# Editing an antibody Fv against a Schumannella transferase

The target, a 4'-phosphopantetheinyl transferase superfamily protein from Schumannella: MDALRELDTPDGVRVVVIAAADDPAERRERARAAARELVAELADVRAGSVILDTSCAFCGGDHGRPTALVISATAALPAAVSISHAGDLTVVAASLRERAIGVDAELRVTRPDRVEAIGKIAPGRGEPMLRWTRIEAVLKGDGRGLRVDPRHVVFSPLPRQTARARIQVPGSSPGPAWRLFDLDDEELFVSLAVPDGD

The starting antibody Fv: VH: QVQLQQSGAEVKKPGESLKISCEASGYDITKLAIGWVRQMPGKGLEWMGIILPARSVTRYSPPFQGQVTITADRSITTAYLEWSSLKASDTAMYYCARGEYGIEQKHFDPWGQGTLVTVSS VL: DIQMTQSPDSLAVSLGERATINCESSQTLLGRYDKKDYLAWYQQKPGQPPKLLISWASTRASGVPDRFSGSGSGTSFTLTISSLQAEDVAVYYCQQYKLDESTFGQGTRLEIK

Computed backbone of the complex, before any changes:
Amino acid sequence: MDALRELDTPDGVRVVVIAAADDPAERRERARAAARELVAELADVRAGSVILDTSCAFCGGDHGRPTALVISATAALPAAVSISHAGDLTVVAASLRERAIGVDAELRVTRPDRVEAIGKIAPGRGEPMLRWTRIEAVLKGDGRGLRVDPRHVVFSPLPRQTARARIQVPGSSPGPAWRLFDLDDEELFVSLAVPDGD
Amino acid sequence: QVQLQQSGAEVKKPGESLKISCEASGYDITKLAIGWVRQMPGKGLEWMGIILPARSVTRYSPPFQGQVTITADRSITTAYLEWSSLKASDTAMYYCARGEYGIEQKHFDPWGQGTLVTVSS
Amino acid sequence: DIQMTQSPDSLAVSLGERATINCESSQTLLGRYDKKDYLAWYQQKPGQPPKLLISWASTRASGVPDRFSGSGSGTSFTLTISSLQAEDVAVYYCQQYKLDESTFGQGTRLEIK
Repeated sequence: MDALRELDTPDGVRVVVIAAADDPAERRERARAAARELVAELADVRAGSVILDTSCAFCGGDHGRPTALVISATAALPAAVSISHAGDLTVVAASLRERAIGVDAELRVTRPDRVEAIGKIAPGRGEPMLRWTRIEAVLKGDGRGLRVDPRHVVFSPLPRQTARARIQVPGSSPGPAWRLFDLDDEELFVSLAVPDGD
Repeated sequence: QVQLQQSGAEVKKPGESLKISCEASGYDITKLAIGWVRQMPGKGLEWMGIILPARSVTRYSPPFQGQVTITADRSITTAYLEWSSLKASDTAMYYCARGEYGIEQKHFDPWGQGTLVTVSS
Repeated sequence: DIQMTQSPDSLAVSLGERATINCESSQTLLGRYDKKDYLAWYQQKPGQPPKLLISWASTRASGVPDRFSGSGSGTSFTLTISSLQAEDVAVYYCQQYKLDESTFGQGTRLEIK
């Protein structure tokens, strides 16, 4: 796999950055190939032994949240994957240990009108683009997709510059907890969400 | 307790088709994987491939790719090994064995009783 | 793929004596992340299917007598029968299940001397 770089991550998750193709279909194909190879490396199998399912739960089209399955000679193992595109870069995350993960990336340098628009959708303290990547990472990990209002992702502070998040839709029980990690990168804000204890 | 029951012995001629079965009972179909193993007369064990019935996903050992077909019927929890045209060299004992879809890779346990396939002119 | 080589090909041992069967792999069977050895041992008596004896190099399967033990790590593994019984006459196979293609050793025939 020809990753540009690998980001520092908590144990049990790997995150790589690859170059994105200009063509949307080629970009999607490259990201899926990278996800298969990353999972294959984690599981110590050939890439051909990794099955990605990208079917949409609502329409069956080829744009759903990716999931992965590793086929070994005697067993099959689920693997969590997440993909995010930002500018000419693609971020790919994978884990054999976590049941689900979410990753989201945004360019650190972007148009002021985009920063302003994001700030309206996801109001709060601090850098709007970072707050947005955290929200998106949680929503991707949860898997219910874009049907959740970003304002319903509620953060709880934690020591050592980490955070916990939940999706709290009014009138419903709180969703499962997520642990958030902001991954260091010079070009991107990158947020990683993993299940936190449940 | 997981149990694997295979179909009975077969005597066939070269060129004939054949489909043998392995029925699993006492398991969670979402966690079931079934492997097939060949044992030629007087020889050792050869892994042929694996199927996940709930997902209809298969993998073959390279020598067997294109030589046999592994399928499943999840409604009756049965895996199949199929030849479209048998050869004399297909004469062997065929075992199915349970693997597992789960958090960890796993060895084969239990094994079916075996199906003897004899192909002769 | 990972090649598995057993030694000896056949072995004759007196009742009550120790039998030792070796298995070597062409690559390490030690898992990079879980630190487990992906090695199993099977017993196949005449006219019967294989039966699991040992998994994870050293873990005895349920119902297997404690005279059977497995040891070793990485590329070299041993099956030991501490006191041979008449019912232990069989062919013994090692199996690697680390990769997406499983392989078996060629088998070791154990007989009463």

The site centres on the target's L69–P78 stretch, where two strands flank the S72–T74 loop, and extends to L42 and the nearby D44–S49 loop. The heavy chain mainly covers the first region and the light chain the second. Numbering is sequential along each chain.

All structures here are predicted, and every verdict on binding is computed from them rather than measured. Each mutant is compared with the baseline, the best design so far.

## Heavy-chain G99N

G99, in CDR-H3, grazes target T74. After G99N, does the Fv bind more or less avidly?

Result: Less avidly, the prediction suggests. The mutant has no reliable pose to inspect, but a side chain here may crowd T74 or bend the loop.

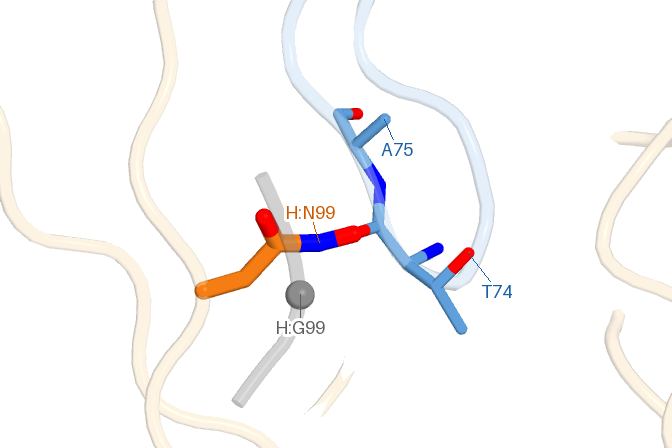
Heavy-chain G99N near target T74 and A75, with the old side chain gray, the new one orange and target residues blue. In every panel, a dashed line is a polar contact in that particular model; the text follows the consensus of the predictions, so the two can differ.

## Light-chain D100L

D100, in CDR-L3, packs against target V45 and S49, hydrogen-bonds to S49 and the R46 backbone, and forms a salt bridge with R46. Is D100L stronger, weaker or unchanged?

Result: Essentially no predicted change, so the baseline stays. Leucine gives up the polar contacts and rests on target I71 and S72, while light-chain R32 gains contact with target D44. These gains may offset the losses.

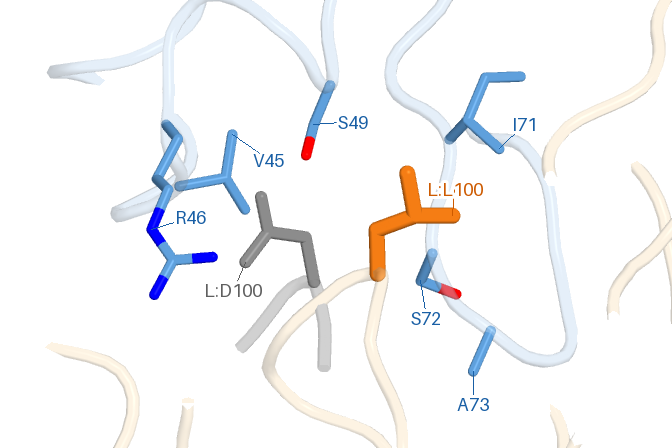
Light-chain D100L with target V45, R46, S49 and I71–A73.

## Heavy-chain R55V

R55, in CDR-H2, only brushes target L69. Is R55V bad news for binding?

Result: Yes, predicted binding weakens. No dependable pose emerges, and so faint an original contact does not explain the loss.

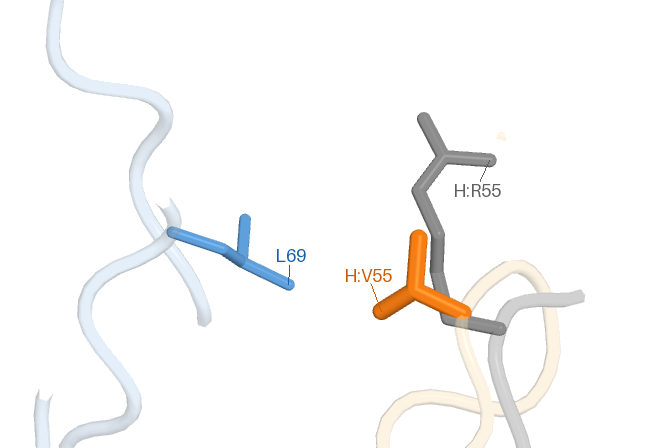
Heavy-chain R55V near target L69, with the mutant laid onto the baseline's pose.

## Light-chain D34N

D34, in CDR-L1, has no lasting contact with the target. Does D34N make binding more or less avid?

Result: Far more avid in the prediction, and this mutant becomes the baseline. N34 just reaches target D44, so removing a negative charge probably eases repulsion. The light-chain R32 backbone now hydrogen-bonds to D44, and heavy-chain I103 packs against target L96 and R97. Light-chain K98 loses its salt bridge to D44, and L99 its packing there.

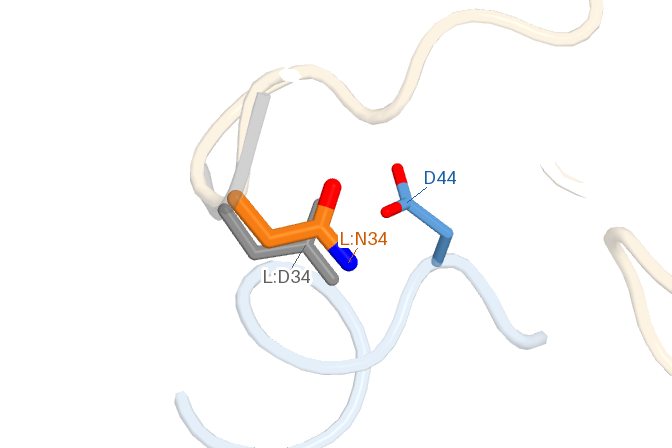
Light-chain D34N near target D44, with the earlier binder laid onto the mutant's pose.

## Light-chain D100E

In this baseline, D100 packs against target V45 and R46 and retains its hydrogen bonds and salt bridge. Which bin fits D100E: stronger, weaker or no change?

Result: Much weaker, as modelled, and the edit is dropped. Glutamate keeps the hydrogen bonds and adds a backbone bond with target A73, but the R46 salt bridge goes, as does light-chain L99's backbone bond with target D44. Leucine was tolerated on the earlier baseline without that bridge, so a poor fit for the longer charged side chain seems likelier than the lost bridge alone.

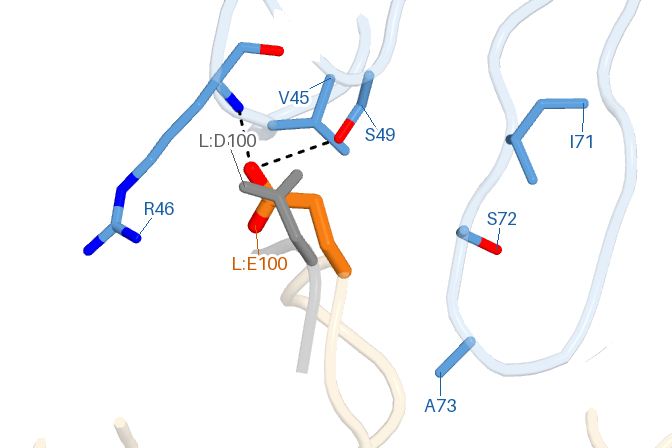
Light-chain D100E with target V45, R46, S49 and I71–A73.

## Heavy-chain E104D

E104, in CDR-H3, makes no steady target contact. Would E104D hurt binding?

Result: It is predicted neither to hurt nor to help, and the baseline stands. Aspartate also stays clear of the target. Neighbouring I103 loses its packing on target R97, apparently at little cost.

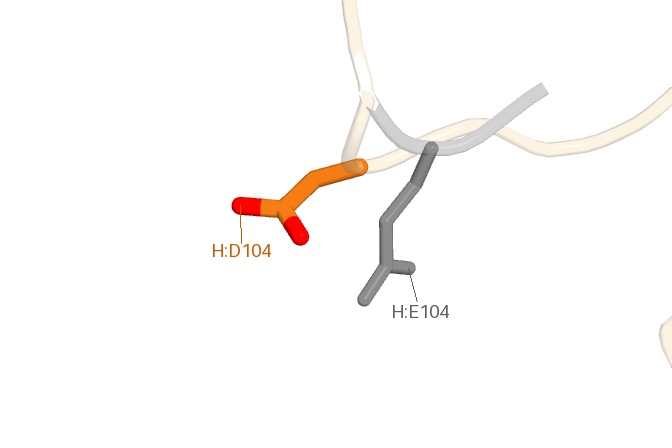
Heavy-chain E104D, with no target residue close enough to draw.

## Heavy-chain I103P

I103, in CDR-H3, lies against target L96 and R97. After I103P, is binding more or less avid?

Result: Apparently neither; computed binding is about the same, and the edit is not kept. Proline only skims target L77, L96 and R99, suggesting that close packing at this edge is dispensable.

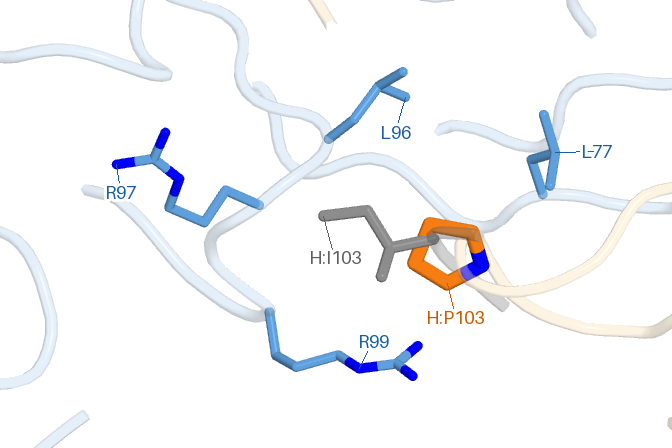
Heavy-chain I103P with target L77, L96, R97 and R99.

## Light-chain L99G

L99, in CDR-L3, makes a backbone-to-backbone hydrogen bond with target D44. Sort L99G: stronger binder, weaker binder or no change?

Result: A stronger binder by prediction, so L99G joins D34N in the baseline. Glycine keeps the D44 bond and adds a backbone bond with target A73. Its flexibility and lack of bulk probably let the loop meet both target segments.

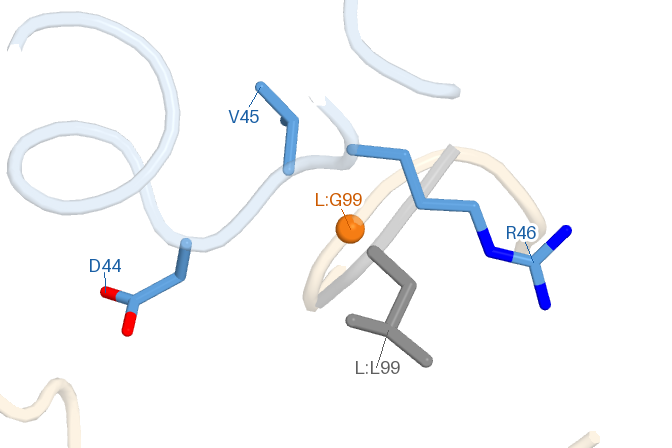
Light-chain L99G with target D44, V45 and R46.

## Heavy-chain Y101M

Y101, in CDR-H3, packs against target A76 and P78. Is Y101M bad news?

Result: Yes, modelled binding falls, and tyrosine stays. Methionine touches target L69 and A76 but leaves P78, and heavy-chain E100 loses its backbone bond with target T74. Light-chain E101 gains a salt bridge to target R46, yet this does not make up the loss. A flat ring likely covers proline better and steadies the loop.

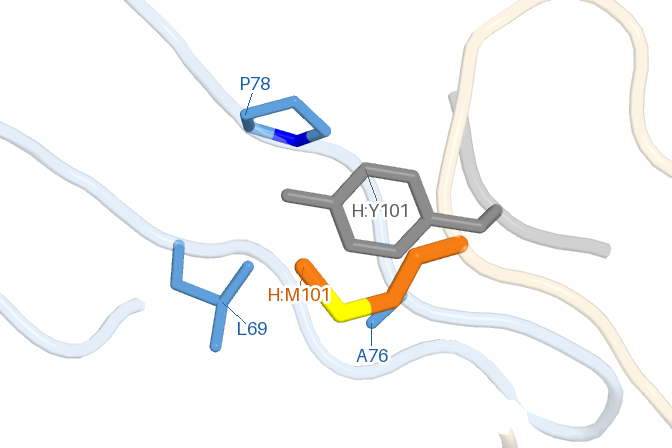
Heavy-chain Y101M with target L69, A76 and P78.

## Heavy-chain I50G

I50, in CDR-H2, sits against target A73 and T74. Does I50G leave the Fv binding more or less avidly?

Result: Far less avidly, according to the prediction, and no trustworthy pose is found. Removing the side chain probably leaves a cavity beneath the target loop and may loosen the antibody's own packing.

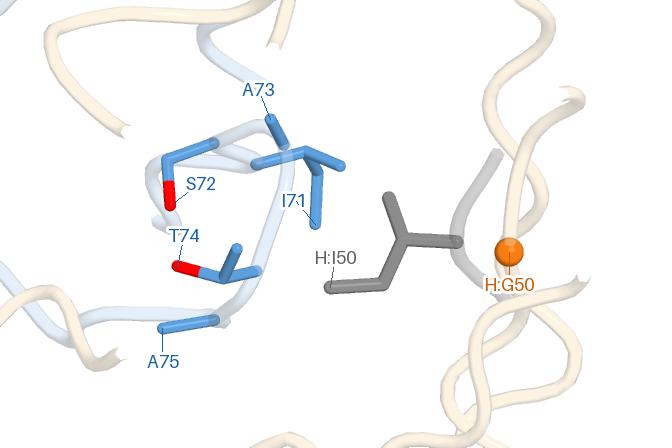
Heavy-chain I50G with target I71–A75.

## Light-chain Y33V

Y33, in CDR-L1, hydrogen-bonds to target R14 and packs against R14, E41 and L42. Does Y33V count as stronger, weaker or unchanged?

Result: Much weaker in the model, so the baseline holds. Valine reaches only L42, and light-chain Y38 loses its hydrogen bond and packing with target D44. The heavy chain picks up packing on target L69 and L77, but tyrosine's reach and hydroxyl seem to matter more.

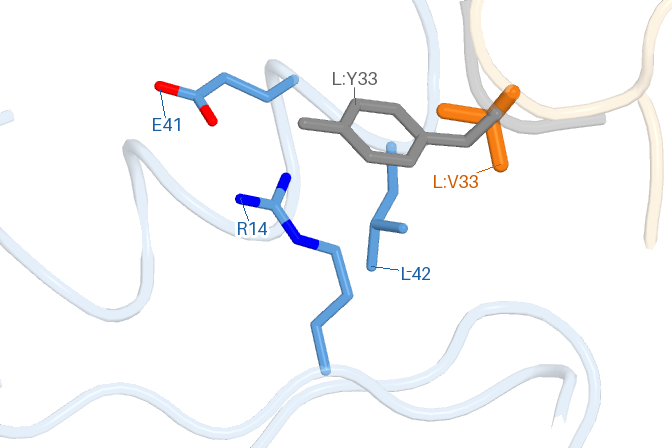
Light-chain Y33V with target R14, E41 and L42.

## Light-chain S102F

S102, in CDR-L3, lightly touches target A73 and T74. Does S102F spell trouble for binding?

Result: Yes, the predicted loss is large, and serine stays. Phenylalanine packs against both residues, but light-chain Y97 loses its packing on T74 and light-chain G99 its backbone bond with A73. Despite new heavy-chain contacts, the ring probably wedges apart a close fit.

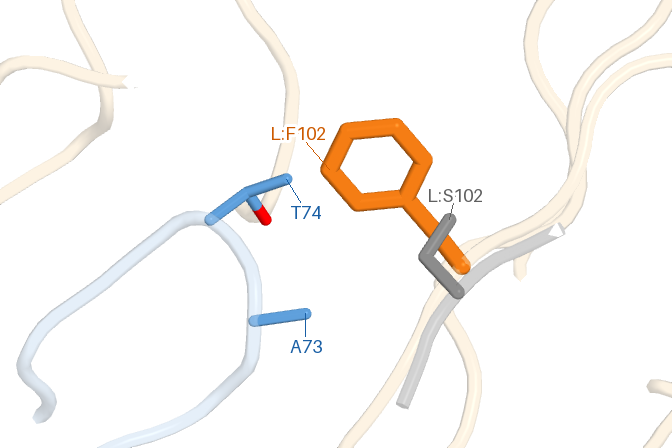
Light-chain S102F with target A73 and T74.

## Heavy-chain L52Y

L52, in CDR-H2, covers target L69, I71 and A76. With L52Y, is binding more or less avid?

Result: Neither, it seems; predicted binding hardly moves, and the baseline is retained. Tyrosine covers the same residues, and heavy-chain I50 gains packing on target A75. This nonpolar patch appears to accept either an aliphatic or an aromatic side chain.

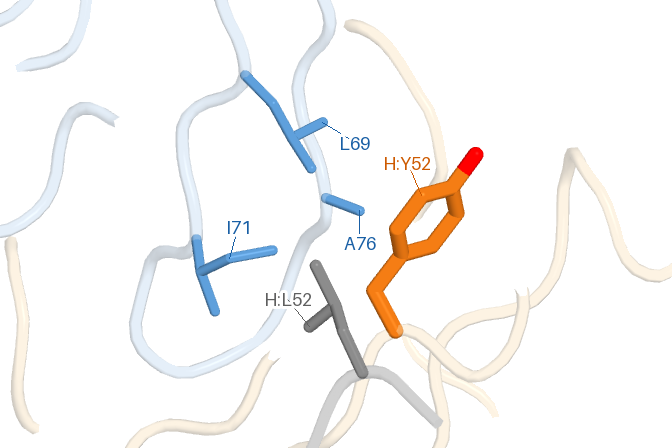
Heavy-chain L52Y with target L69, I71 and A76.

## Light-chain R32H

R32, in CDR-L1, hydrogen-bonds through its backbone to target D44. Where does R32H belong: stronger, weaker or no change?

Result: Weaker, as computed, so arginine stays. Histidine keeps the same bond, leaving the loss unexplained by contacts. Arginine's positive charge may suit the acidic D44 better than mostly neutral histidine does.

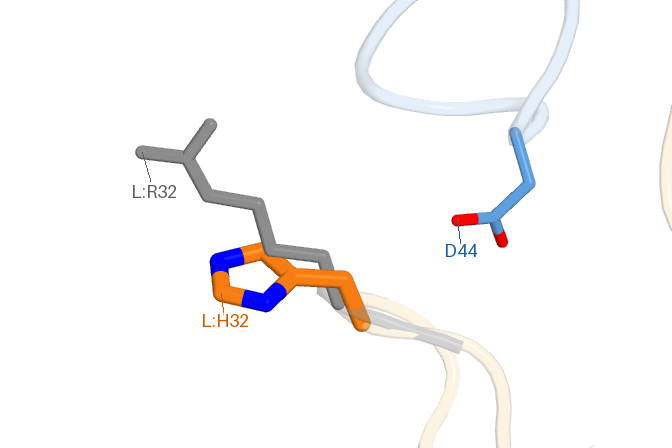
Light-chain R32H near target D44.

## Heavy-chain E100G

E100, in CDR-H3, makes backbone-to-backbone hydrogen bonds with target T74 and A76 and packs against A75. Is E100G bad news for binding?

Result: No, it is good news in the prediction, and the edit is kept. Glycine preserves the backbone bonds, heavy-chain I50 now packs against A75, and the heavy-chain K106 backbone hydrogen-bonds to T74. Shedding a charged side chain beside a nonpolar strand probably allows a closer fit, even though heavy-chain R59 now lies near the like-charged target R46.

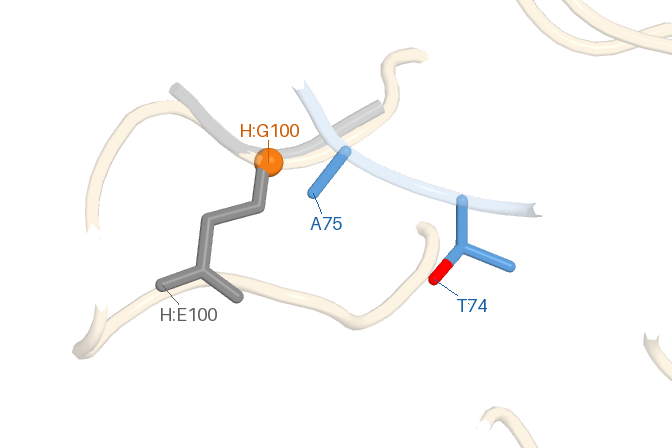
Heavy-chain E100G with target T74 and A75.

## What this target wants from a binder

The best design combines light-chain D34N/L99G with heavy-chain E100G. It has a confidently modelled interface and is predicted to bind far better than the starting Fv.

Its sequence: VH: QVQLQQSGAEVKKPGESLKISCEASGYDITKLAIGWVRQMPGKGLEWMGIILPARSVTRYSPPFQGQVTITADRSITTAYLEWSSLKASDTAMYYCARGGYGIEQKHFDPWGQGTLVTVSS VL: DIQMTQSPDSLAVSLGERATINCESSQTLLGRYNKKDYLAWYQQKPGQPPKLLISWASTRASGVPDRFSGSGSGTSFTLTISSLQAEDVAVYYCQQYKGDESTFGQGTRLEIK

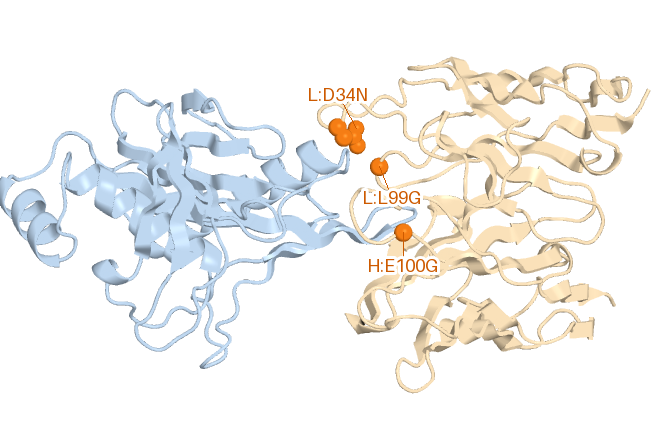
The final complex, with the target pale blue, the binder pale orange and side chains that differ from the start as orange spheres.

The predictions favor a close backbone fit along target A73–A76, with glycine at heavy-chain 99 and 100 and light-chain 99, and a small residue at light-chain 102. Around that fit, they favor nonpolar packing: heavy-chain I50 under target A73–A75, leucine or tyrosine at heavy-chain 52 over target L69 and I71, and the ring of heavy-chain Y101 on target P78. Heavy-chain R55 is worth keeping for reasons that remain unclear, while heavy-chain 103 and 104 tolerate the edits tried.

On the light chain, the predictions favor Y33 spanning target R14, E41 and L42, with positive R32 and neutral N34 near target D44. Light-chain D100 suits target R46 and S49; leucine passes there on the starting design, but glutamate fares badly on the later one.

They disfavor extra negative charge near target D44, added bulk against the target's A73–T74 loop, and trimming heavy-chain I50 or light-chain Y33.